# Mutating an antibody against ribosomal protein bL19

The target was large ribosomal subunit protein bL19 from Limosilactobacillus reuteri: MRQNKLIEKITASQLRDDIPEFRAGDTVRVHARIVEGSRERIQMFEGVVIKRHGAGISATYTVRKISNGVGVERTFPVHSPRVDKIDVLRYGRVRRAKLYYLRERTGKATRIAERRRDN

The starting antibody Fv, numbered sequentially along each chain, was: VH: QVQLVQSGAEVKKPGASVKVSCKAFGYISIHFDIHWVRQAPGQGLEWVGWIKPKNGKTNYAQKFQGRVTMTRDTSISTAYMELSRLRSDDTAVYYCARGSRLNTEKTIWGQGTMVTVSS VL: DIQMTQSPSSVSASVGDRVTIACRASESINKDLNWYQQRPGKAPQLLIYATFVLHSGVPSRFSGSGSGTDFTLTINSLQPEDFATYYCQQEYLDTVTFGGGTKLEIK

Backbone model:
Amino acid sequence: MRQNKLIEKITASQLRDDIPEFRAGDTVRVHARIVEGSRERIQMFEGVVIKRHGAGISATYTVRKISNGVGVERTFPVHSPRVDKIDVLRYGRVRRAKLYYLRERTGKATRIAERRRDN
Amino acid sequence: QVQLVQSGAEVKKPGASVKVSCKAFGYISIHFDIHWVRQAPGQGLEWVGWIKPKNGKTNYAQKFQGRVTMTRDTSISTAYMELSRLRSDDTAVYYCARGSRLNTEKTIWGQGTMVTVSS
Amino acid sequence: DIQMTQSPSSVSASVGDRVTIACRASESINKDLNWYQQRPGKAPQLLIYATFVLHSGVPSRFSGSGSGTDFTLTINSLQPEDFATYYCQQEYLDTVTFGGGTKLEIK
Repeated sequence: MRQNKLIEKITASQLRDDIPEFRAGDTVRVHARIVEGSRERIQMFEGVVIKRHGAGISATYTVRKISNGVGVERTFPVHSPRVDKIDVLRYGRVRRAKLYYLRERTGKATRIAERRRDN
Repeated sequence: QVQLVQSGAEVKKPGASVKVSCKAFGYISIHFDIHWVRQAPGQGLEWVGWIKPKNGKTNYAQKFQGRVTMTRDTSISTAYMELSRLRSDDTAVYYCARGSRLNTEKTIWGQGTMVTVSS
Repeated sequence: DIQMTQSPSSVSASVGDRVTIACRASESINKDLNWYQQRPGKAPQLLIYATFVLHSGVPSRFSGSGSGTDFTLTINSLQPEDFATYYCQQEYLDTVTFGGGTKLEIK
């Protein structure tokens, strides 16, 4: 009990609450610090989020792009201190379909309805 | 939901100091930086600096080095900007703004504090 | 040390006009350029970030473009509420710099 609470406190202090809202289908640009052996560099990776899952400090997301005709994917921890900046460039169709579904279900208990984007 | 409320207008004489406060209400985060920006009457926006509430680290515009001090008290969710050795061209509205490089979308501004420096 | 130069310093235009505002950085800022709108007597409001991404609630008549050192804000079909001052703002490094502003006035 006491040890679990300490671990939870340490983990909670590493969680970031300034992470942009994004999900599968969105296009993002990730500015990441990359360690290659003994050196560091900043690399931008721009593509479509193909999944985001997990909870707390272990949450991750995967971004896919086409580079020279080849699909390239990278997976990032959501709370990574190595991610310097995330730009959410465009909402995807998955996100729009989700908002549309919530709009149709705006019946009796709808405090979960979110702002949607119209065409 | 998150609001930044600044202290009231101040009238100061040349040579004095002024300390402006910026209190955050609503969801409080130490991961967002607090920026200070001023605007002299009829003039453009001028960045003064930022403070990171998490660790108190600051970065000041070169023009203000040696005259400005930014502090915070996380226990009351309040940031402060103190400007010393005031002169008439320091007359301006001083804004605080909450922002994050990771998530520029969530930038929020306070209402501004008028500081008048006159004889 | 990154200096931001806006042009023009002011523009007179009519409702329905298309207006273009330029912003030039003294060195490359990649795409880390924001645009702010400030109405008289109000705090500045974020309009565009990351060069072209509209902030929530910003009408589609606003658009941004550019990369490196040269950036542009465009307002299509100007509306009465768009008469304000516009500032570009870089956030490429640990510092922030605003452009000098462009006042958009009703003709």

All structures and outcomes here were computed, and none was verified by measurement.

## CDR-H3 and the light-chain loops

VH Arg101Gln + VL Phe52Trp was flagged for a possible large loss of affinity. In the parent, VH Arg101 formed a salt bridge with target Asp84, and VL Phe52 rested on target Leu89. The mutant could not be placed reliably, so either the missing charge or the bulkier ring could have been responsible.

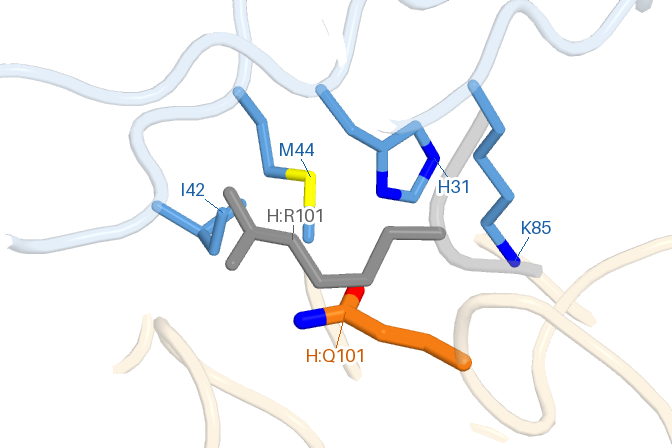
VH Arg101Gln near target His31, Ile42, Met44 and Lys85, with the parent overlaid on the new pose, the old side chain gray, the new one orange and target residues blue. In every panel, a dashed line is a polar contact in that particular model; only those that persist from model to model count as bonds in the text.

VL Asn30Tyr+Asp32Ser was expected to weaken binding. The tyrosine lay against target Met44, as the asparagine had. The serine removed a repulsion with target Asp87 but gave up a salt bridge to target Lys85, and neither mutation could be blamed alone.

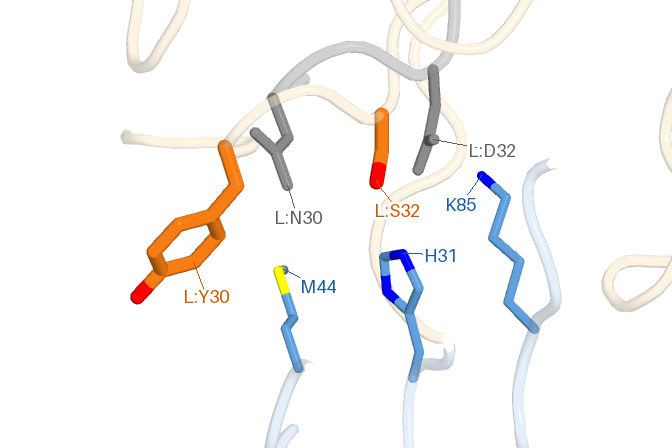
VL Asn30Tyr+Asp32Ser beside target His31, Met44 and Lys85.

Given VL Lys31Gly+Glu91Arg, the antibody was predicted to bind about as before. Glycine removed a positive charge near target Arg29, while the new arginine lost the glutamate's salt bridge to target Lys85. Benefit and cost may have cancelled.

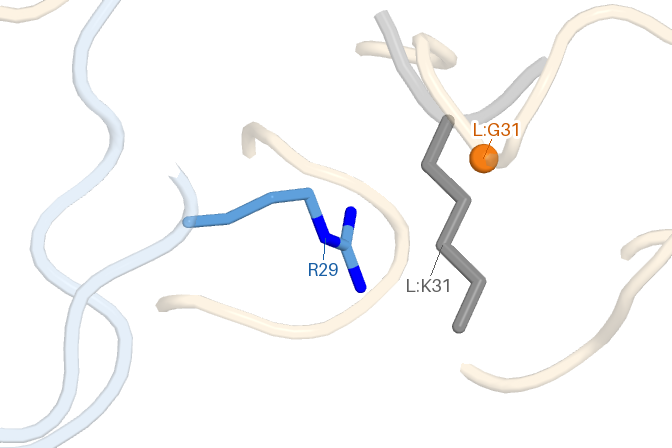
VL Lys31Gly beside target Arg29.

The predicted change in binding for VH Phe32His + VL Ala50Thr was a decrease. The phenylalanine had sat against target Asp18 and the alanine against target Asp87. A more polar ring or a branched side chain may have fitted poorly, but there was no dependable structure to check.

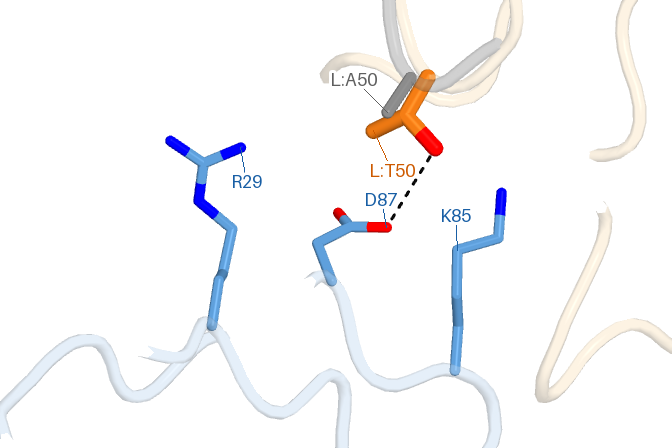
VL Ala50Thr near target Arg29, Lys85 and Asp87, with the parent overlaid.

VH Leu102Trp + VL Phe52Asp came up as roughly neutral for predicted affinity. Tryptophan kept the leucine's contacts with target Arg16, Asp18, Ile19, Lys85 and Ile86, reached target Pro20, Val83 and Asp84, and added a backbone hydrogen bond to Ile86. The aspartate let go of target Leu89, perhaps offsetting that extra packing.

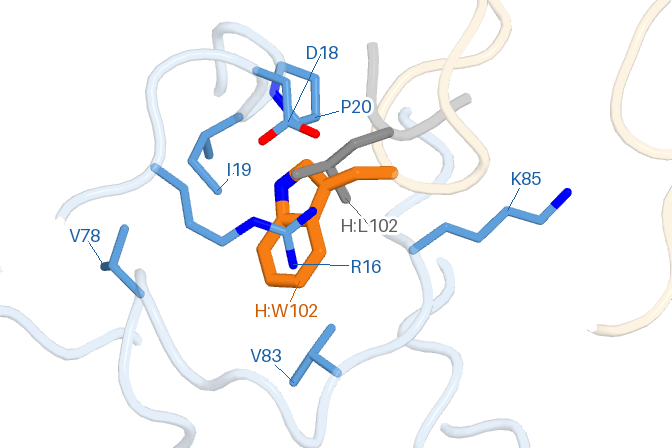
VH Leu102Trp among target Arg16, Asp18, Ile19, Pro20, Val83 and Lys85.

VL Lys31Asp+Phe52Asp was expected to weaken binding sharply. Replacing lysine with an acid near target Arg29 looked attractive on charge alone, yet no reliable complex emerged. Losing the ring on target Leu89 while adding acids in the neighborhood of target Asp87 may have cost too much.

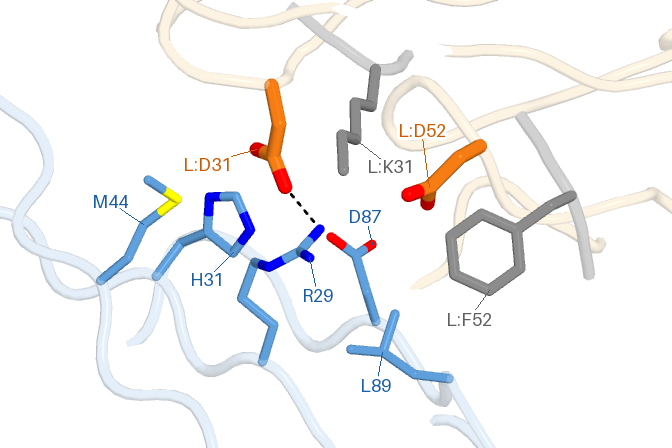
VL Lys31Asp+Phe52Asp near target Arg29, Met44, Asp87 and Leu89.

With VH Lys52Arg + VL Glu91Asp, the antibody was predicted to bind much like its parent. Neither side chain at VH 52 held a steady target contact. The shorter acid at VL 91 still bridged to target Lys85, suggesting that either length could serve.

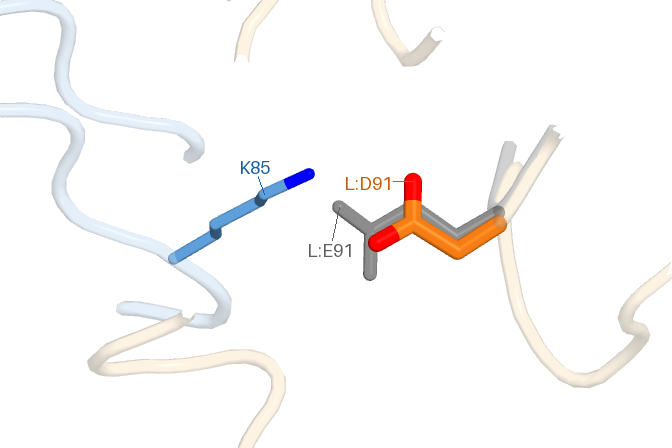
VL Glu91Asp beside target Lys85, with the parent overlaid.

## CDR-H1 and CDR-L1

VH His31Tyr+Lys106Ile drew a flag for a large predicted drop in affinity. VH His31 had hydrogen-bonded to the backbone of target Leu15 and leaned on target Arg16, whereas VH Lys106 only grazed target Asp17. That made losing the histidine the likelier cause, although the mutant's placement was too uncertain to confirm it.

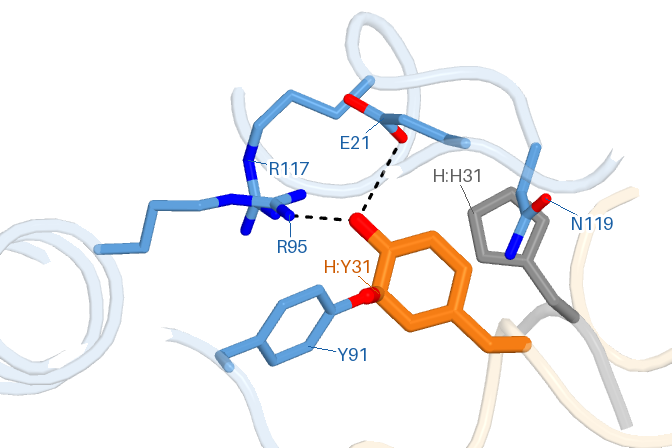
VH His31Tyr with target Glu21, Tyr91, Arg95, Arg117 and Asn119, the parent overlaid on the new pose.

VL Lys31Ile+Phe52Met was expected to reduce binding. It removed the like charge near target Arg29 and swapped the flat ring on target Leu89 for a flexible chain. No trustworthy pose resulted, leaving the cause open.

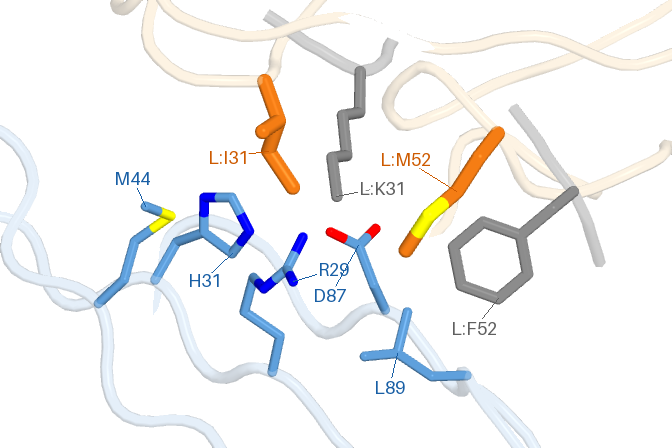
VL Lys31Ile+Phe52Met near target Arg29, Met44, Asp87 and Leu89.

Given VH Phe32Tyr+Gly99Asn + VL Lys31Thr+Glu91Ser, the antibody was predicted to bind about the same. VH Tyr32 preserved the packing against target Asp18, and VH Asn99 made no lasting contact. VL Thr31 replaced repulsion from target Arg29 with a hydrogen bond. Possibly offsetting this, VL Ser91 lost the bridge to target Lys85, and VH Leu102 slipped off target Ile19 and Ile86.

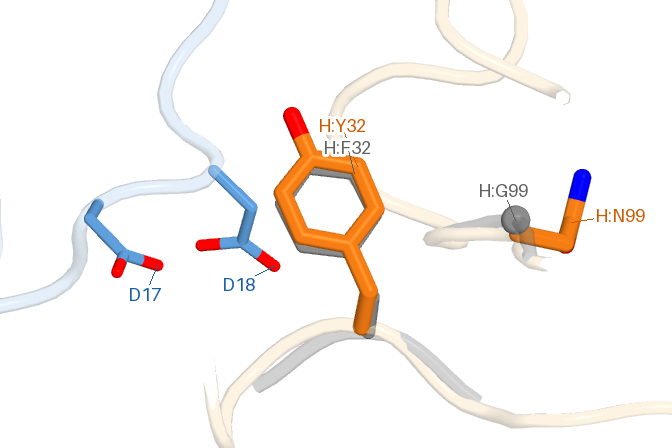
VH Phe32Tyr+Gly99Asn beside target Asp17 and Asp18.

## Around target Lys85 and Arg29

For VL Asp32Ser+Glu91Asp, the computed change in binding was an increase, and this mutant became the parent. VL Ser32 shed both the bridge to target Lys85 and the repulsion with target Asp87, while VL Asp91 kept Lys85 paired. VL Tyr92 also gained packing and a hydrogen bond to the backbone at target Ile42. Neither mutation had produced a gain with its earlier partner, so the benefit may have depended on the combination.

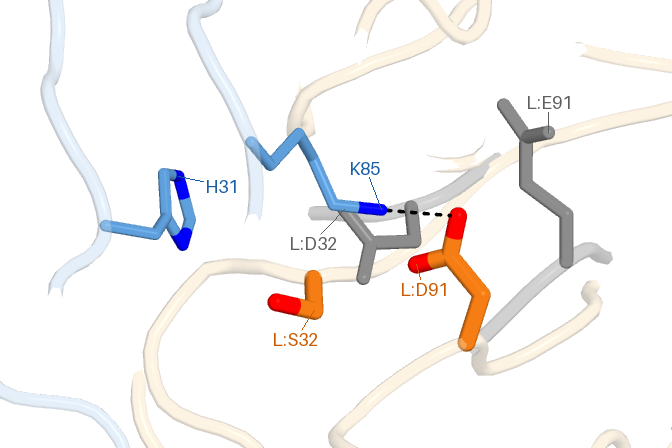
VL Asp32Ser+Glu91Asp beside target His31 and Lys85.

VH Glu105Gln + VL Lys31Gly+Ser32Asp+Asp91Glu was flagged for a probable loss of predicted affinity. VH Gln105 only brushed target Tyr91, and VL Gly31 lost the lysine's packing against target Arg29 and Met44. The other mutations undid the previous step: VL Asp32 again bridged to target Lys85 but sat near target Asp87, and VL Tyr92 lost its hydrogen bond to target Ile42. That reversal was a plausible cause.

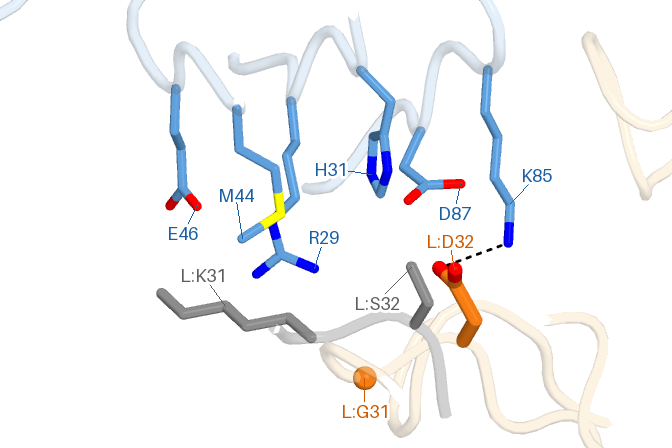
VL Lys31Gly+Ser32Asp near target Arg29, Met44, Lys85 and Asp87.

With VH Phe32Tyr+Thr107Val + VL Asn30Asp+Lys31Thr, the antibody was predicted to bind much as the parent did. VH Tyr32 again lay against target Asp18, and VH 107 stayed out of steady contact. VL Thr31 hydrogen-bonded to target Arg29, while VL Asp30 kept target Met44 but lost the asparagine's bond to the target Ile42 backbone, perhaps an even trade.

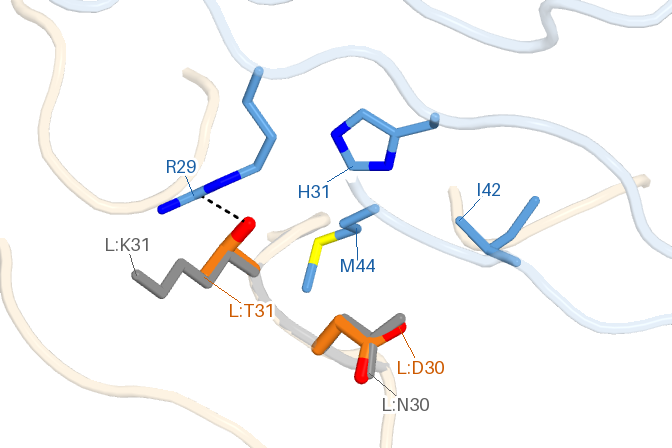
VL Asn30Asp+Lys31Thr near target Arg29, His31, Ile42 and Met44, with the parent overlaid.

The modelled change in binding for VH Gly99Ala+Glu105Lys + VL Asn30Gln+Lys31Gly was an increase, and all four mutations were carried forward. VL Gln30 kept the hydrogen bond to the target Ile42 backbone, and VL Gly31 removed the charge beside target Arg29, though both gave up packing against target Met44. VH Ala99 had no steady contact, and VH Lys105 scarcely reached target Tyr91. Charge relief may have helped, but earlier mutants with VL Gly31 had not improved, so it could not take sole credit.

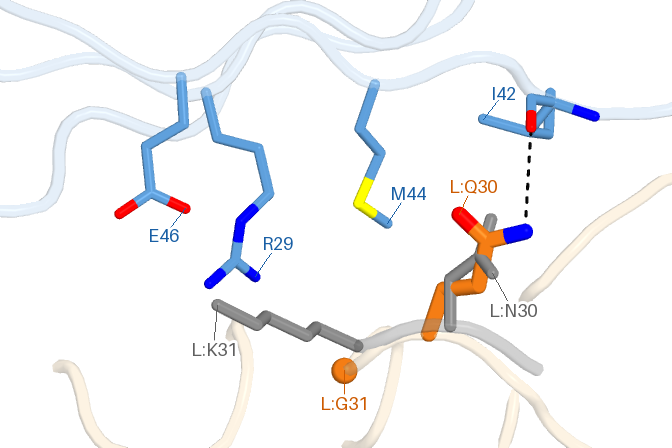
VL Asn30Gln+Lys31Gly near target Arg29, Ile42, Met44 and Glu46.

## The heavy-chain rim and target Asp84

VH Tyr27Lys+Thr107Ile was flagged for a possible affinity gain and became the parent. Neither position held the target steadily just before or after the change, although VH Tyr27 had contacted target Asp17 in the starting design. The backbone of VH His31 gained a hydrogen bond to target Arg16, but direct contacts did not explain the result.

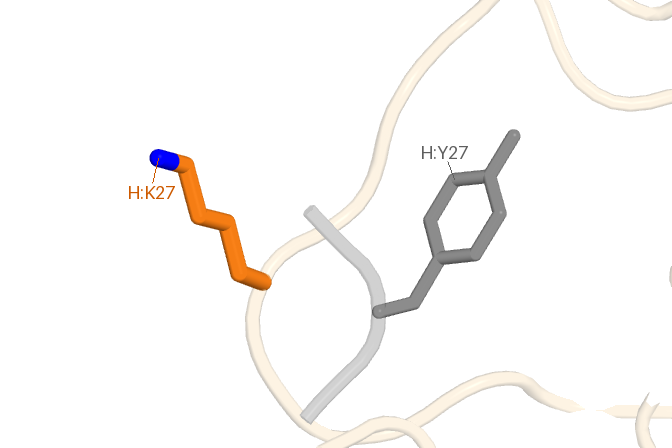
VH Tyr27Lys, with no target residue close enough to be drawn.

VH Lys105Glu+Ile107Thr was expected to leave binding about as it was. Neither restored residue made steady contact. VH His31 lost its new bond, while VH Arg101 gained hydrogen bonds to the target backbone at Asp84 and Ile86. Tolerance of these reversions hinted that the preceding gains came from other positions, including VH 27.

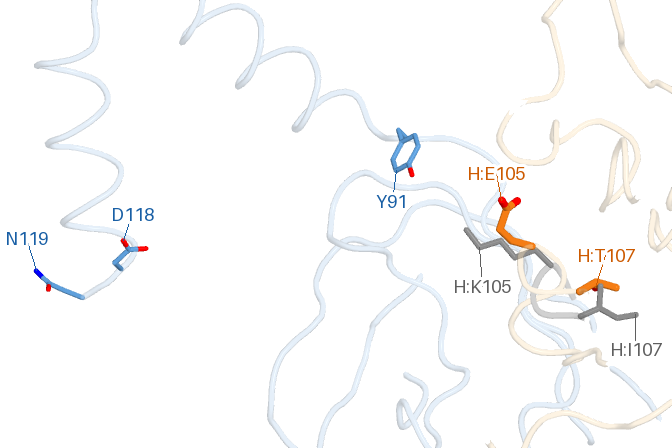
VH Lys105Glu+Ile107Thr near target Tyr91, Asp118 and Asn119.

Given VH Arg101Thr+Lys105Asn, the antibody was predicted to bind far worse. Threonine escaped the like charges of target Arg33 and Lys85 but lost the salt bridge and packing with target Asp84. A hydrogen bond from VH Asn105 to target Asp118 did not compensate. Since VH 105 had tolerated either charge, the broken bridge was the likelier cause.

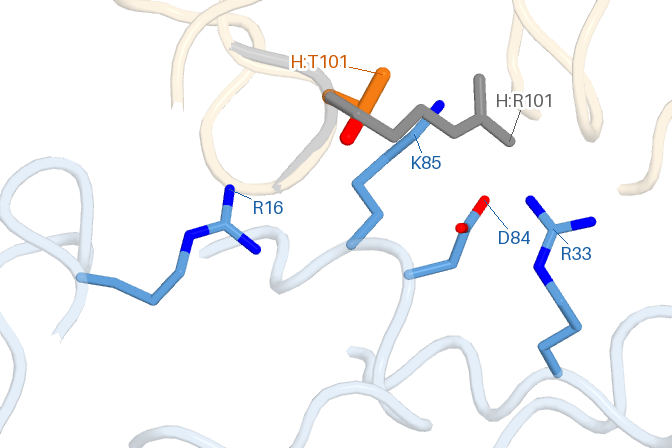
VH Arg101Thr among target Arg16, Arg33, Asp84 and Lys85.

The predicted change in binding for VH Arg101Lys + VL Ser56Tyr was essentially none, and the parent was retained. Lysine preserved the salt bridge and packing with target Asp84, while VL 56 only skimmed the target's C-terminal end in either form. Set against the glutamine and threonine mutants, this suggested that VH 101 needed a long, positively charged side chain.

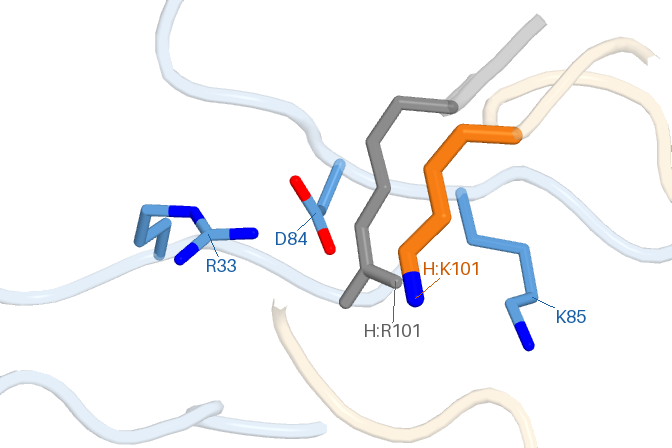
VH Arg101Lys beside target Arg33, Asp84 and Lys85.

## The whole interface

The best design carried VH Tyr27Lys+Gly99Ala+Glu105Lys+Thr107Ile and VL Asn30Gln+Lys31Gly+Asp32Ser+Glu91Asp. It had a confidently modelled interface and was predicted to bind far better than the starting antibody.

Its sequence was: VH: QVQLVQSGAEVKKPGASVKVSCKAFGKISIHFDIHWVRQAPGQGLEWVGWIKPKNGKTNYAQKFQGRVTMTRDTSISTAYMELSRLRSDDTAVYYCARASRLNTKKIIWGQGTMVTVSS VL: DIQMTQSPSSVSASVGDRVTIACRASESIQGSLNWYQQRPGKAPQLLIYATFVLHSGVPSRFSGSGSGTDFTLTINSLQPEDFATYYCQQDYLDTVTFGGGTKLEIK

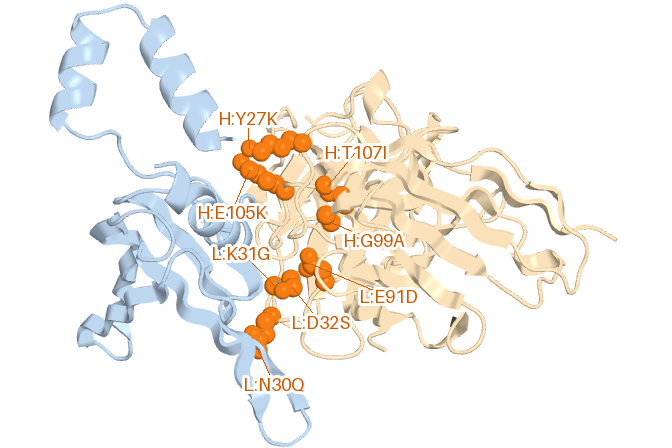
The final complex, with the target pale blue, the binder pale orange and side chains that differ from the start as orange spheres.

In the heavy chain, the predictions favored arginine or lysine at VH 101 to pair with target Asp84, and a large hydrophobic residue at VH 102, leucine or possibly tryptophan, between the target's Arg16 to Ile19 loop and its strand at Ile86. Along that loop, they supported keeping histidine at VH 31 and phenylalanine or tyrosine at VH 32.

In the light chain, they favored an aspartate at VL 91 for target Lys85, together with a neutral serine at VL 32. An amide at VL 30 suited the region of target Ile42 and Met44, and glycine or threonine was accommodated at VL 31, beside target Arg29. Alanine at VL 50 and phenylalanine at VL 52 remained the safest choices against target Asp87 and Leu89.

The predictions argued most strongly against removing the positive charge at VH 101, placing acids at both VL 31 and VL 52, and combining VH His31Tyr with VH Lys106Ile. Because every mutant carried several mutations, these preferences were inferred from combinations and may not transfer one residue at a time.